The target is a GTP cyclohydrolase I domain-containing protein from a Chloroflexota bacterium, and the sequence used here may be just one domain of it. The site spans several strands, a neighboring helical face and nearby loops.

Target sequence: MTVILAPQAAFESIPPSQQIVHGPITYVSHCVRHGLPFFGRAYVGYIPTTERLAPATLRRMVLQAARHGEGSLESELGSMLQVCIKPAGVALVTRSAHDCIGPRLLEGETARRSTWQGRYRADPSLRTEFLALCDQGLA

The starting binder, a 68-residue minibinder: QRERHIRILRKHMGRNLERQIRTAKDVKREFEEAAKIDPDDDLNQYTISQAELQIELREYVLRELEAQ

Predicted starting complex, target first:
Amino acid sequence: MTVILAPQAAFESIPPSQQIVHGPITYVSHCVRHGLPFFGRAYVGYIPTTERLAPATLRRMVLQAARHGEGSLESELGSMLQVCIKPAGVALVTRSAHDCIGPRLLEGETARRSTWQGRYRADPSLRTEFLALCDQGLA
Amino acid sequence: QRERHIRILRKHMGRNLERQIRTAKDVKREFEEAAKIDPDDDLNQYTISQAELQIELREYVLRELEAQ
């Protein structure tokens, strides 16, 4: 089981099937309907091939993708990782509170979204392991 | 009956606004700590500015709601 935030050199011997999980990463985005800001928490997993990202670099990528608006983190992060390190898979779980003006203001609302790419899409056990790590909080 | 429903809605809006303000303040604090490590990172400053905007906006709305 791979622990997030490990030094890059420490992962040189990690088996191809092991995943690197990082989170929670707090981000800000904006609602597509009203343009108002909202915050969320992201957990990112990837299956390394030859390269790994420093945790600070991954955090920056999440923040950059999220700035493009609601949904952009979920739709863009995988492509950004593919360009940088060509991972065998990418997993993303986000939890956000859409506190925009309107009906949701009365009830409050949280949304949980997940995206699976590459090996995560093909292998349910990787998804299950990723979610278990996220539920443990990755303290 | 109508007045009671409006009062209930007003209370829920106030509670949600207060929660949103607390969340934004927590986010601001988190990113102010991150900025101490990397003071030139525009992404930290962007997030701080967005949190400040949300606090200002939500506090304004809360004050208007309480003035009714």

All structures and binding outcomes described here are computed, and none comes from experiment.

The starting design has no reliably modelled position on the target. Compared with it, T47V+Q54M produces far tighter predicted binding. The binder now adopts a defined pose, with two polar side chains on its third helix replaced by nonpolar ones. M54 rests against target P37 and F39, while V47 only grazes target V28. Covering these hydrophobic strand residues probably helps, although neither change can be credited separately. This mutant becomes the current lead.

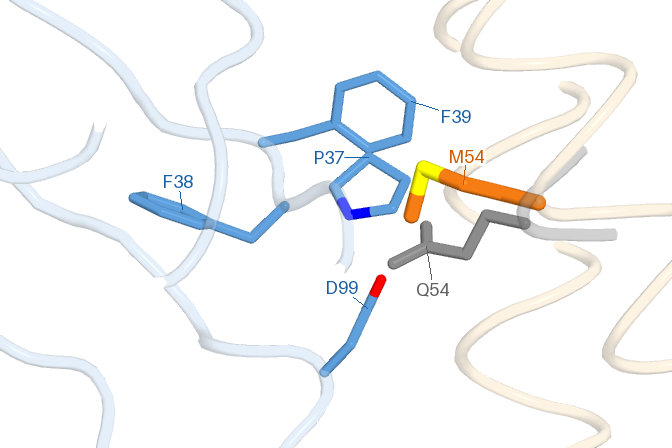
Q54M beside target P37, F38, F39 and D99, with the old side chain in gray, the new one in orange and the target's residues in blue. Throughout, dashed lines are the polar contacts of just the one model drawn; only those that persist from model to model count as bonds in the text.

Q50W, also on the third helix, underperforms the current lead in the prediction. Q50 lies against target V28 and hydrogen-bonds to target H30. Tryptophan keeps V28 and reaches P37 but gives up that bond, while binder N16 gains one to the backbone of target L106. The large ring may fit poorly here, and Q50 stays.

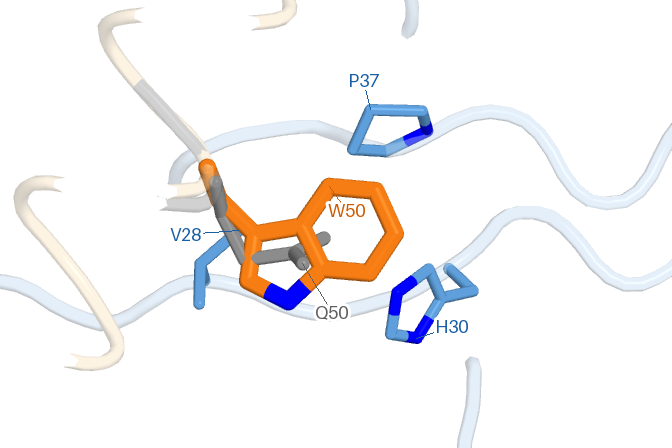
Q50W with target V28, H30 and P37.

The binder with L43E is predicted to outbind the current lead. L43, early in the third helix, touches R60, L63 and Q64 on the target's helical face. Glutamate retains L63 and Q64 and forms a salt bridge with R67. Binder D41 now pairs with target R60, and binder H5 and I8 meet target L36 and H34, respectively. An acid seems to suit this arginine-rich surface, and L43E is carried forward.

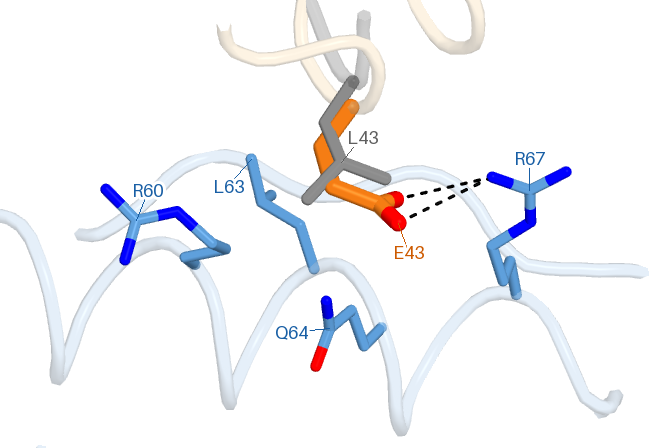
L43E with target R60, L63, Q64 and R67.

Once V27I is made, the binder is expected to grip far more loosely than the current lead. Both side chains at this second-helix position touch target T26 and F39. However, the pose shifts, and binder H5, I8 and A24 lose their contacts with target L36, H34 and F39. One extra carbon in a snug space may be enough to displace the binder, so valine is retained.

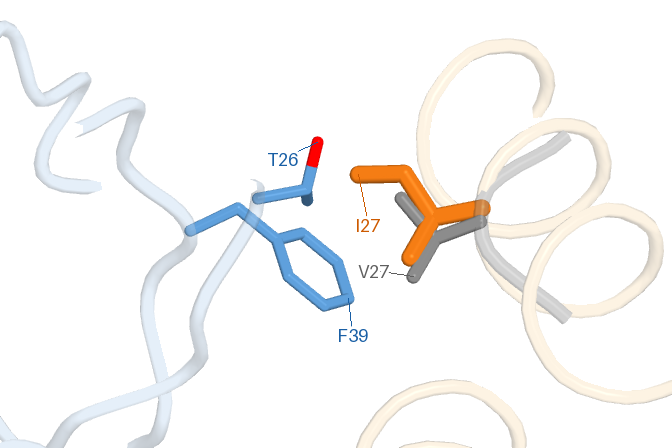
V27I with target T26 and F39.

L9Y, compared with the current lead, produces much looser predicted binding. L9, on the first helix, has no consistent contact with the target, whereas tyrosine reaches target L106. The pose moves, adding a hydrogen bond from binder N16 to the target's L105 backbone and a contact between binder A51 and target F39. Binder H5 and I8 again leave L36 and H34, a loss the new contacts apparently cannot offset. L9 is kept.

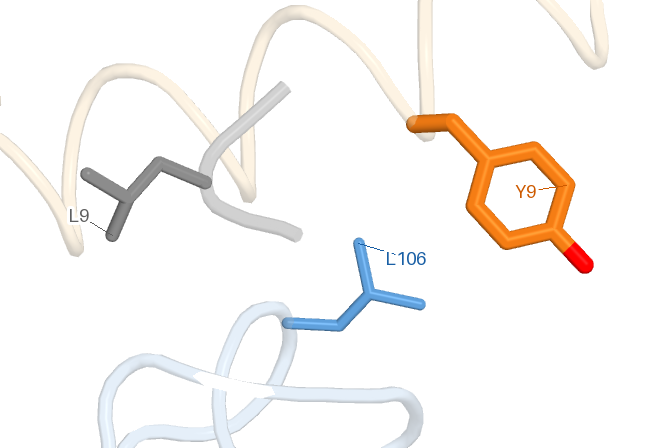
L9Y near target L106, with the old binder superimposed on the new pose.

For F31N, the computed standing is far below the current lead. On the second helix, F31 spans target T26 and L63. Asparagine trades both contacts for a hydrogen bond to target R59, and binder E30 loses its bond to T26. A small amide probably covers too little of the surface that the ring occupied, and the change is dropped.

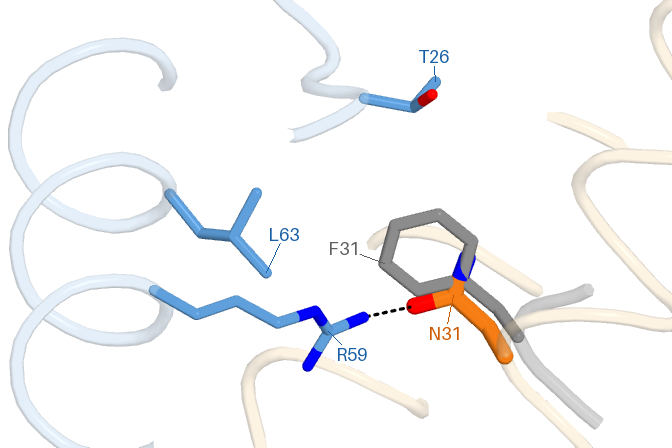
F31N with target T26, R59 and L63.

The binder with V47F falls far short of the current lead in the model. V47 makes only glancing contact with target V28, which might suggest room to grow. With phenylalanine, however, no dependable pose emerges. The ring may be too large for the space, though there are no contacts to confirm this. V47 remains.

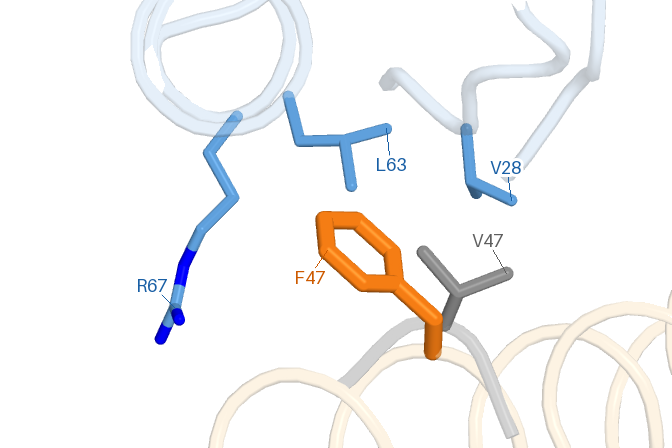
V47F with target V28, L63 and R67.

Once I8L+A51R is made, the predicted grip is far weaker than the current lead's. L8 touches target H34 and L36, just as I8 does. On the third helix, A51 only brushes target F39, whereas arginine lies against V28 and forms a salt bridge with D99. Binder Q50 exchanges its bond to target H30 for one to the S29 backbone and a contact with P37. Binder Q20 and A24 lose target D99 and F39, respectively. The long arginine may disturb the fit, but the two effects cannot be separated, and neither change is kept.

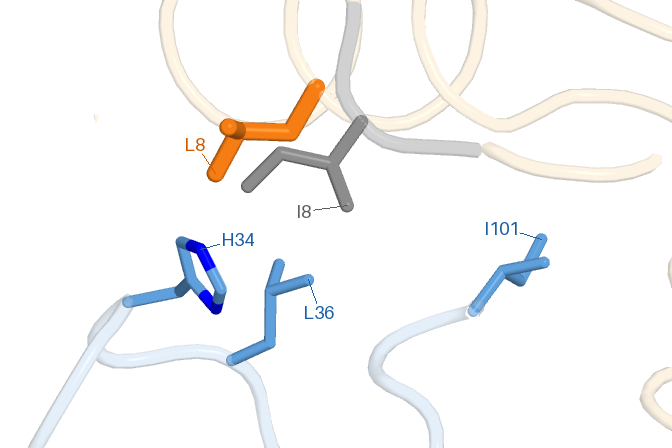
I8L with target H34, L36 and I101.

M13K, compared with the current lead, produces tighter predicted binding. Neither methionine nor lysine at this loop position touches the target consistently, so the contacts do not explain the gain. Lysine generally suits a solvent-exposed loop better, which is one possible reason. M13K joins the lead.

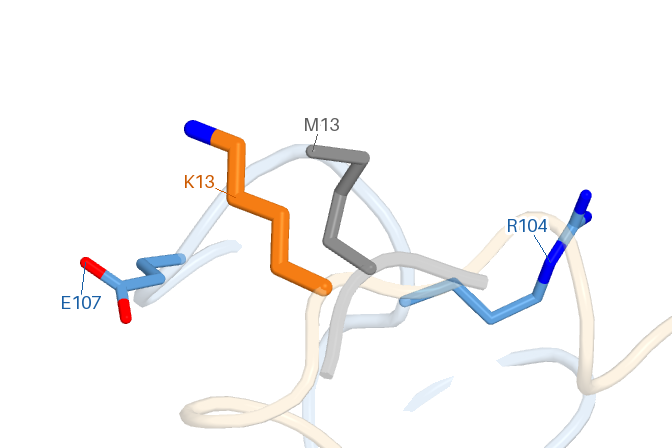
M13K with target R104 and E107.

For F31H, the computed standing is about level with the current lead. Like asparagine, histidine loses target L63 and hydrogen-bonds to R59. Unlike asparagine, it stays against T26 and also bonds to that residue's backbone. The comparison suggests that a ring covering T26 matters and can be polar. With no clear gain, F31 stays.

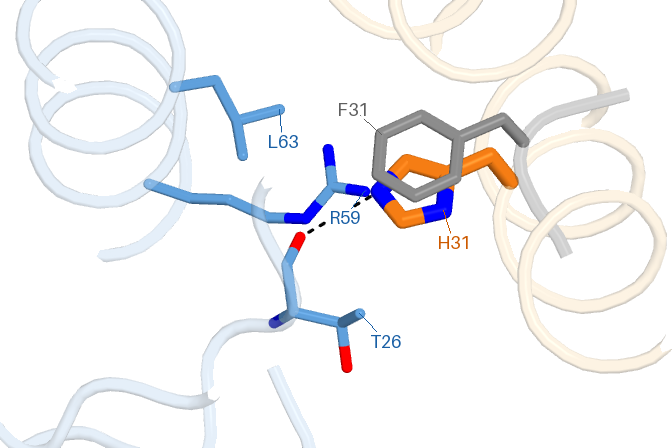
F31H with target T26, R59 and L63.

The binder with E30Q+Q50F is predicted to underperform the current lead by a wide margin. E30, on the second helix, hydrogen-bonds to target T26, which glutamine merely skims. F50 touches target V28 and P37, but both position 50 and binder Y46 lose their bonds to target H30. The resemblance to Q50W casts suspicion on the aromatic ring, without isolating it. Both changes are discarded.

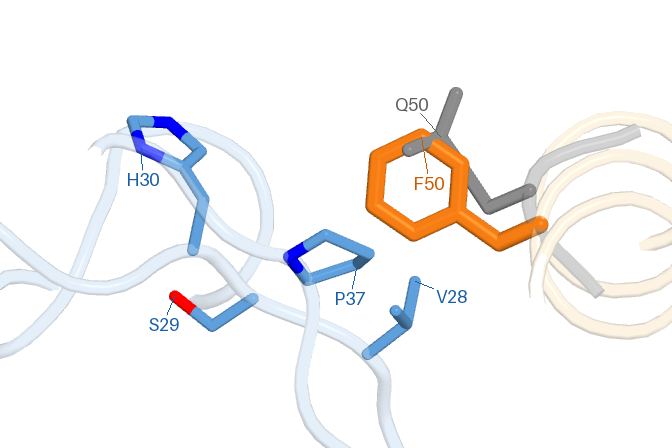
Q50F with target V28, S29, H30 and P37.

Once Q50T is made, the binder is expected to hold about as tightly as the current lead. Threonine touches target V28 and P37, and the same two hydrogen bonds to H30 disappear. Losing those bonds is therefore tolerable, and bulk becomes the likelier problem with aromatic residues at position 50. The lead keeps Q50.

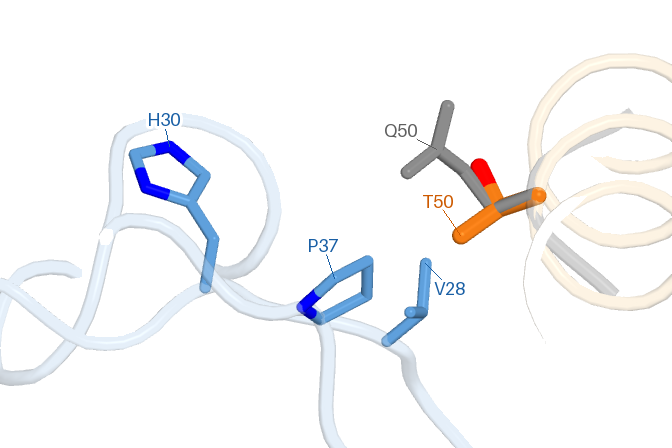
Q50T with target V28, H30 and P37.

F31H+A34Y, compared with the current lead, produces equivalent predicted binding. H31 repeats its contacts with target T26 and R59 in place of phenylalanine's with T26 and L63. Further along the second helix, tyrosine lies against R59, which A34 scarcely reaches, but binder D41 loses its salt bridge to target R60. Since F31H alone is also neutral, tyrosine seems to add no net benefit, and the pair is not adopted.

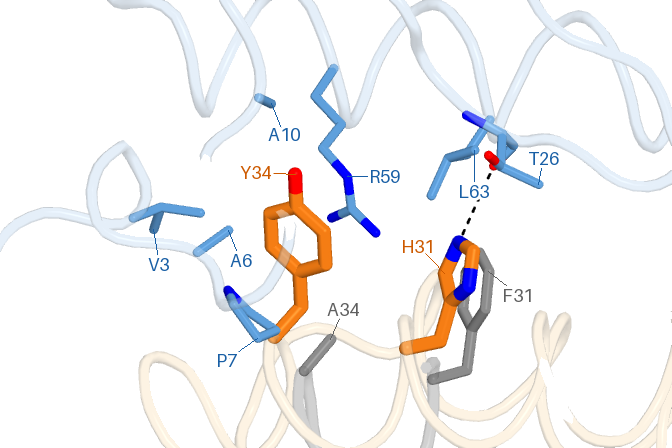
F31H+A34Y with target residues including T26, R59 and L63.

For E30L, the computed standing matches the current lead. Leucine cannot form glutamate's hydrogen bond to target T26 and makes only slight contact there. That bond thus appears dispensable, and its loss alone is unlikely to explain the result of E30Q+Q50F. E30 is left in place.

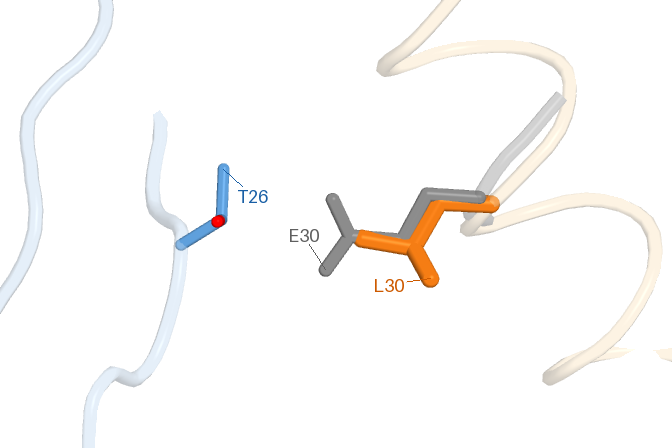
E30L with target T26.

The binder with Q20R roughly matches the current lead in predicted affinity. Q20, on the second helix, has no persistent target contact in this lead, while arginine forms a salt bridge with target D99. Binder H5 gains a contact with target P37 and a hydrogen bond to D99, which binder I8 also touches. These additions bring no clear gain, perhaps because exposed polar groups already interact well with water. Q20 stays.

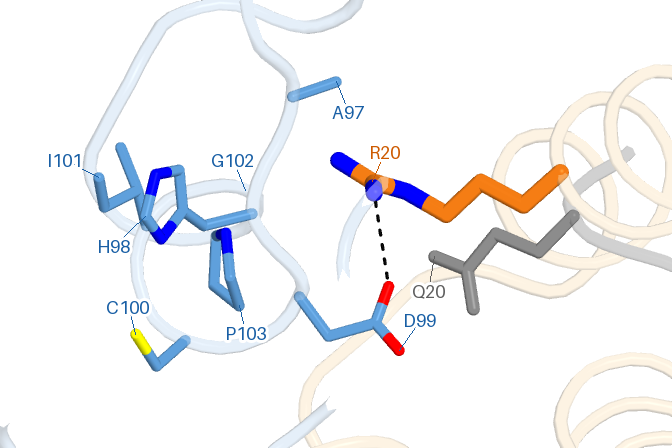
Q20R beside target residues A97 to P103, including D99.

Once Y46L is made, the modelled grip is about as tight as the current lead's. Y46, on the third helix, touches target V28, H30 and R67 and hydrogen-bonds to H30. Leucine keeps only R67, while binder Q50 gains a contact with target P37. The tyrosine appears less essential than its many contacts imply, but leucine offers no advantage and is not taken up.

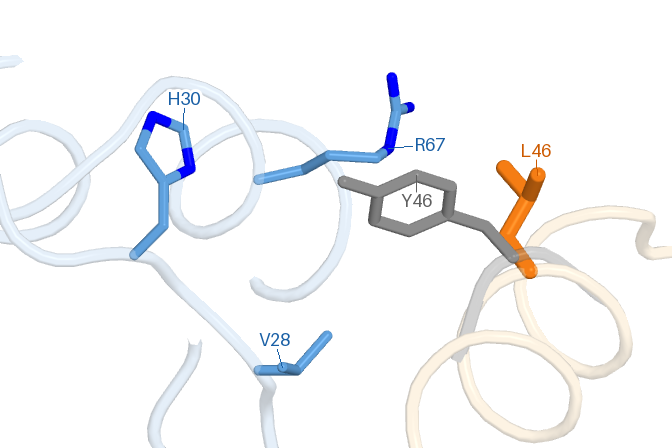
Y46L with target V28, H30 and R67.

The best design overall carries M13K+L43E+T47V+Q54M. It has a confidently modelled interface and is predicted to bind far better than the starting design.

Final sequence: QRERHIRILRKHKGRNLERQIRTAKDVKREFEEAAKIDPDDDENQYVISQAELMIELREYVLRELEAQ

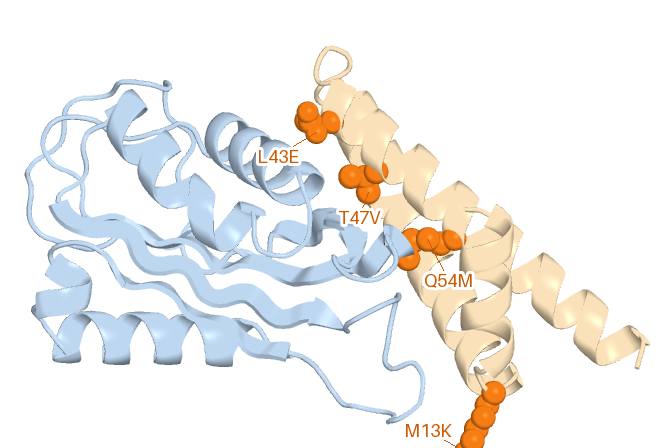
The final complex, with the target in pale blue, the binder in pale orange and the side chains that differ from the start as orange spheres.

For this target, the predictions favor closely fitted nonpolar side chains over the strands and acidic ones against the helical arginines. Binder M54 covers target P37 and F39, with A24 and V27 also meeting F39 and a compact V47 beside V28. Position 31 favors a ring, phenylalanine or histidine, over target T26. Binder E43 and D41 pair with target R67 and R60, and N44 hydrogen-bonds to R59. Binder H5 and I8 hold the region around target H34 and L36, while H12 meets C100 and R19 pairs with E107. Lysine is preferred to methionine at binder position 13, despite making no lasting contact.

Binder positions 20, 30 and 46 tolerate the replacements tried, and position 50 accepts glutamine or threonine. The predictions disfavor added bulk at positions 9, 27, 47 and 50, asparagine at 31, and the combination I8L+A51R. A new contact is no guarantee of better predicted binding, especially when it comes at the expense of the existing pose.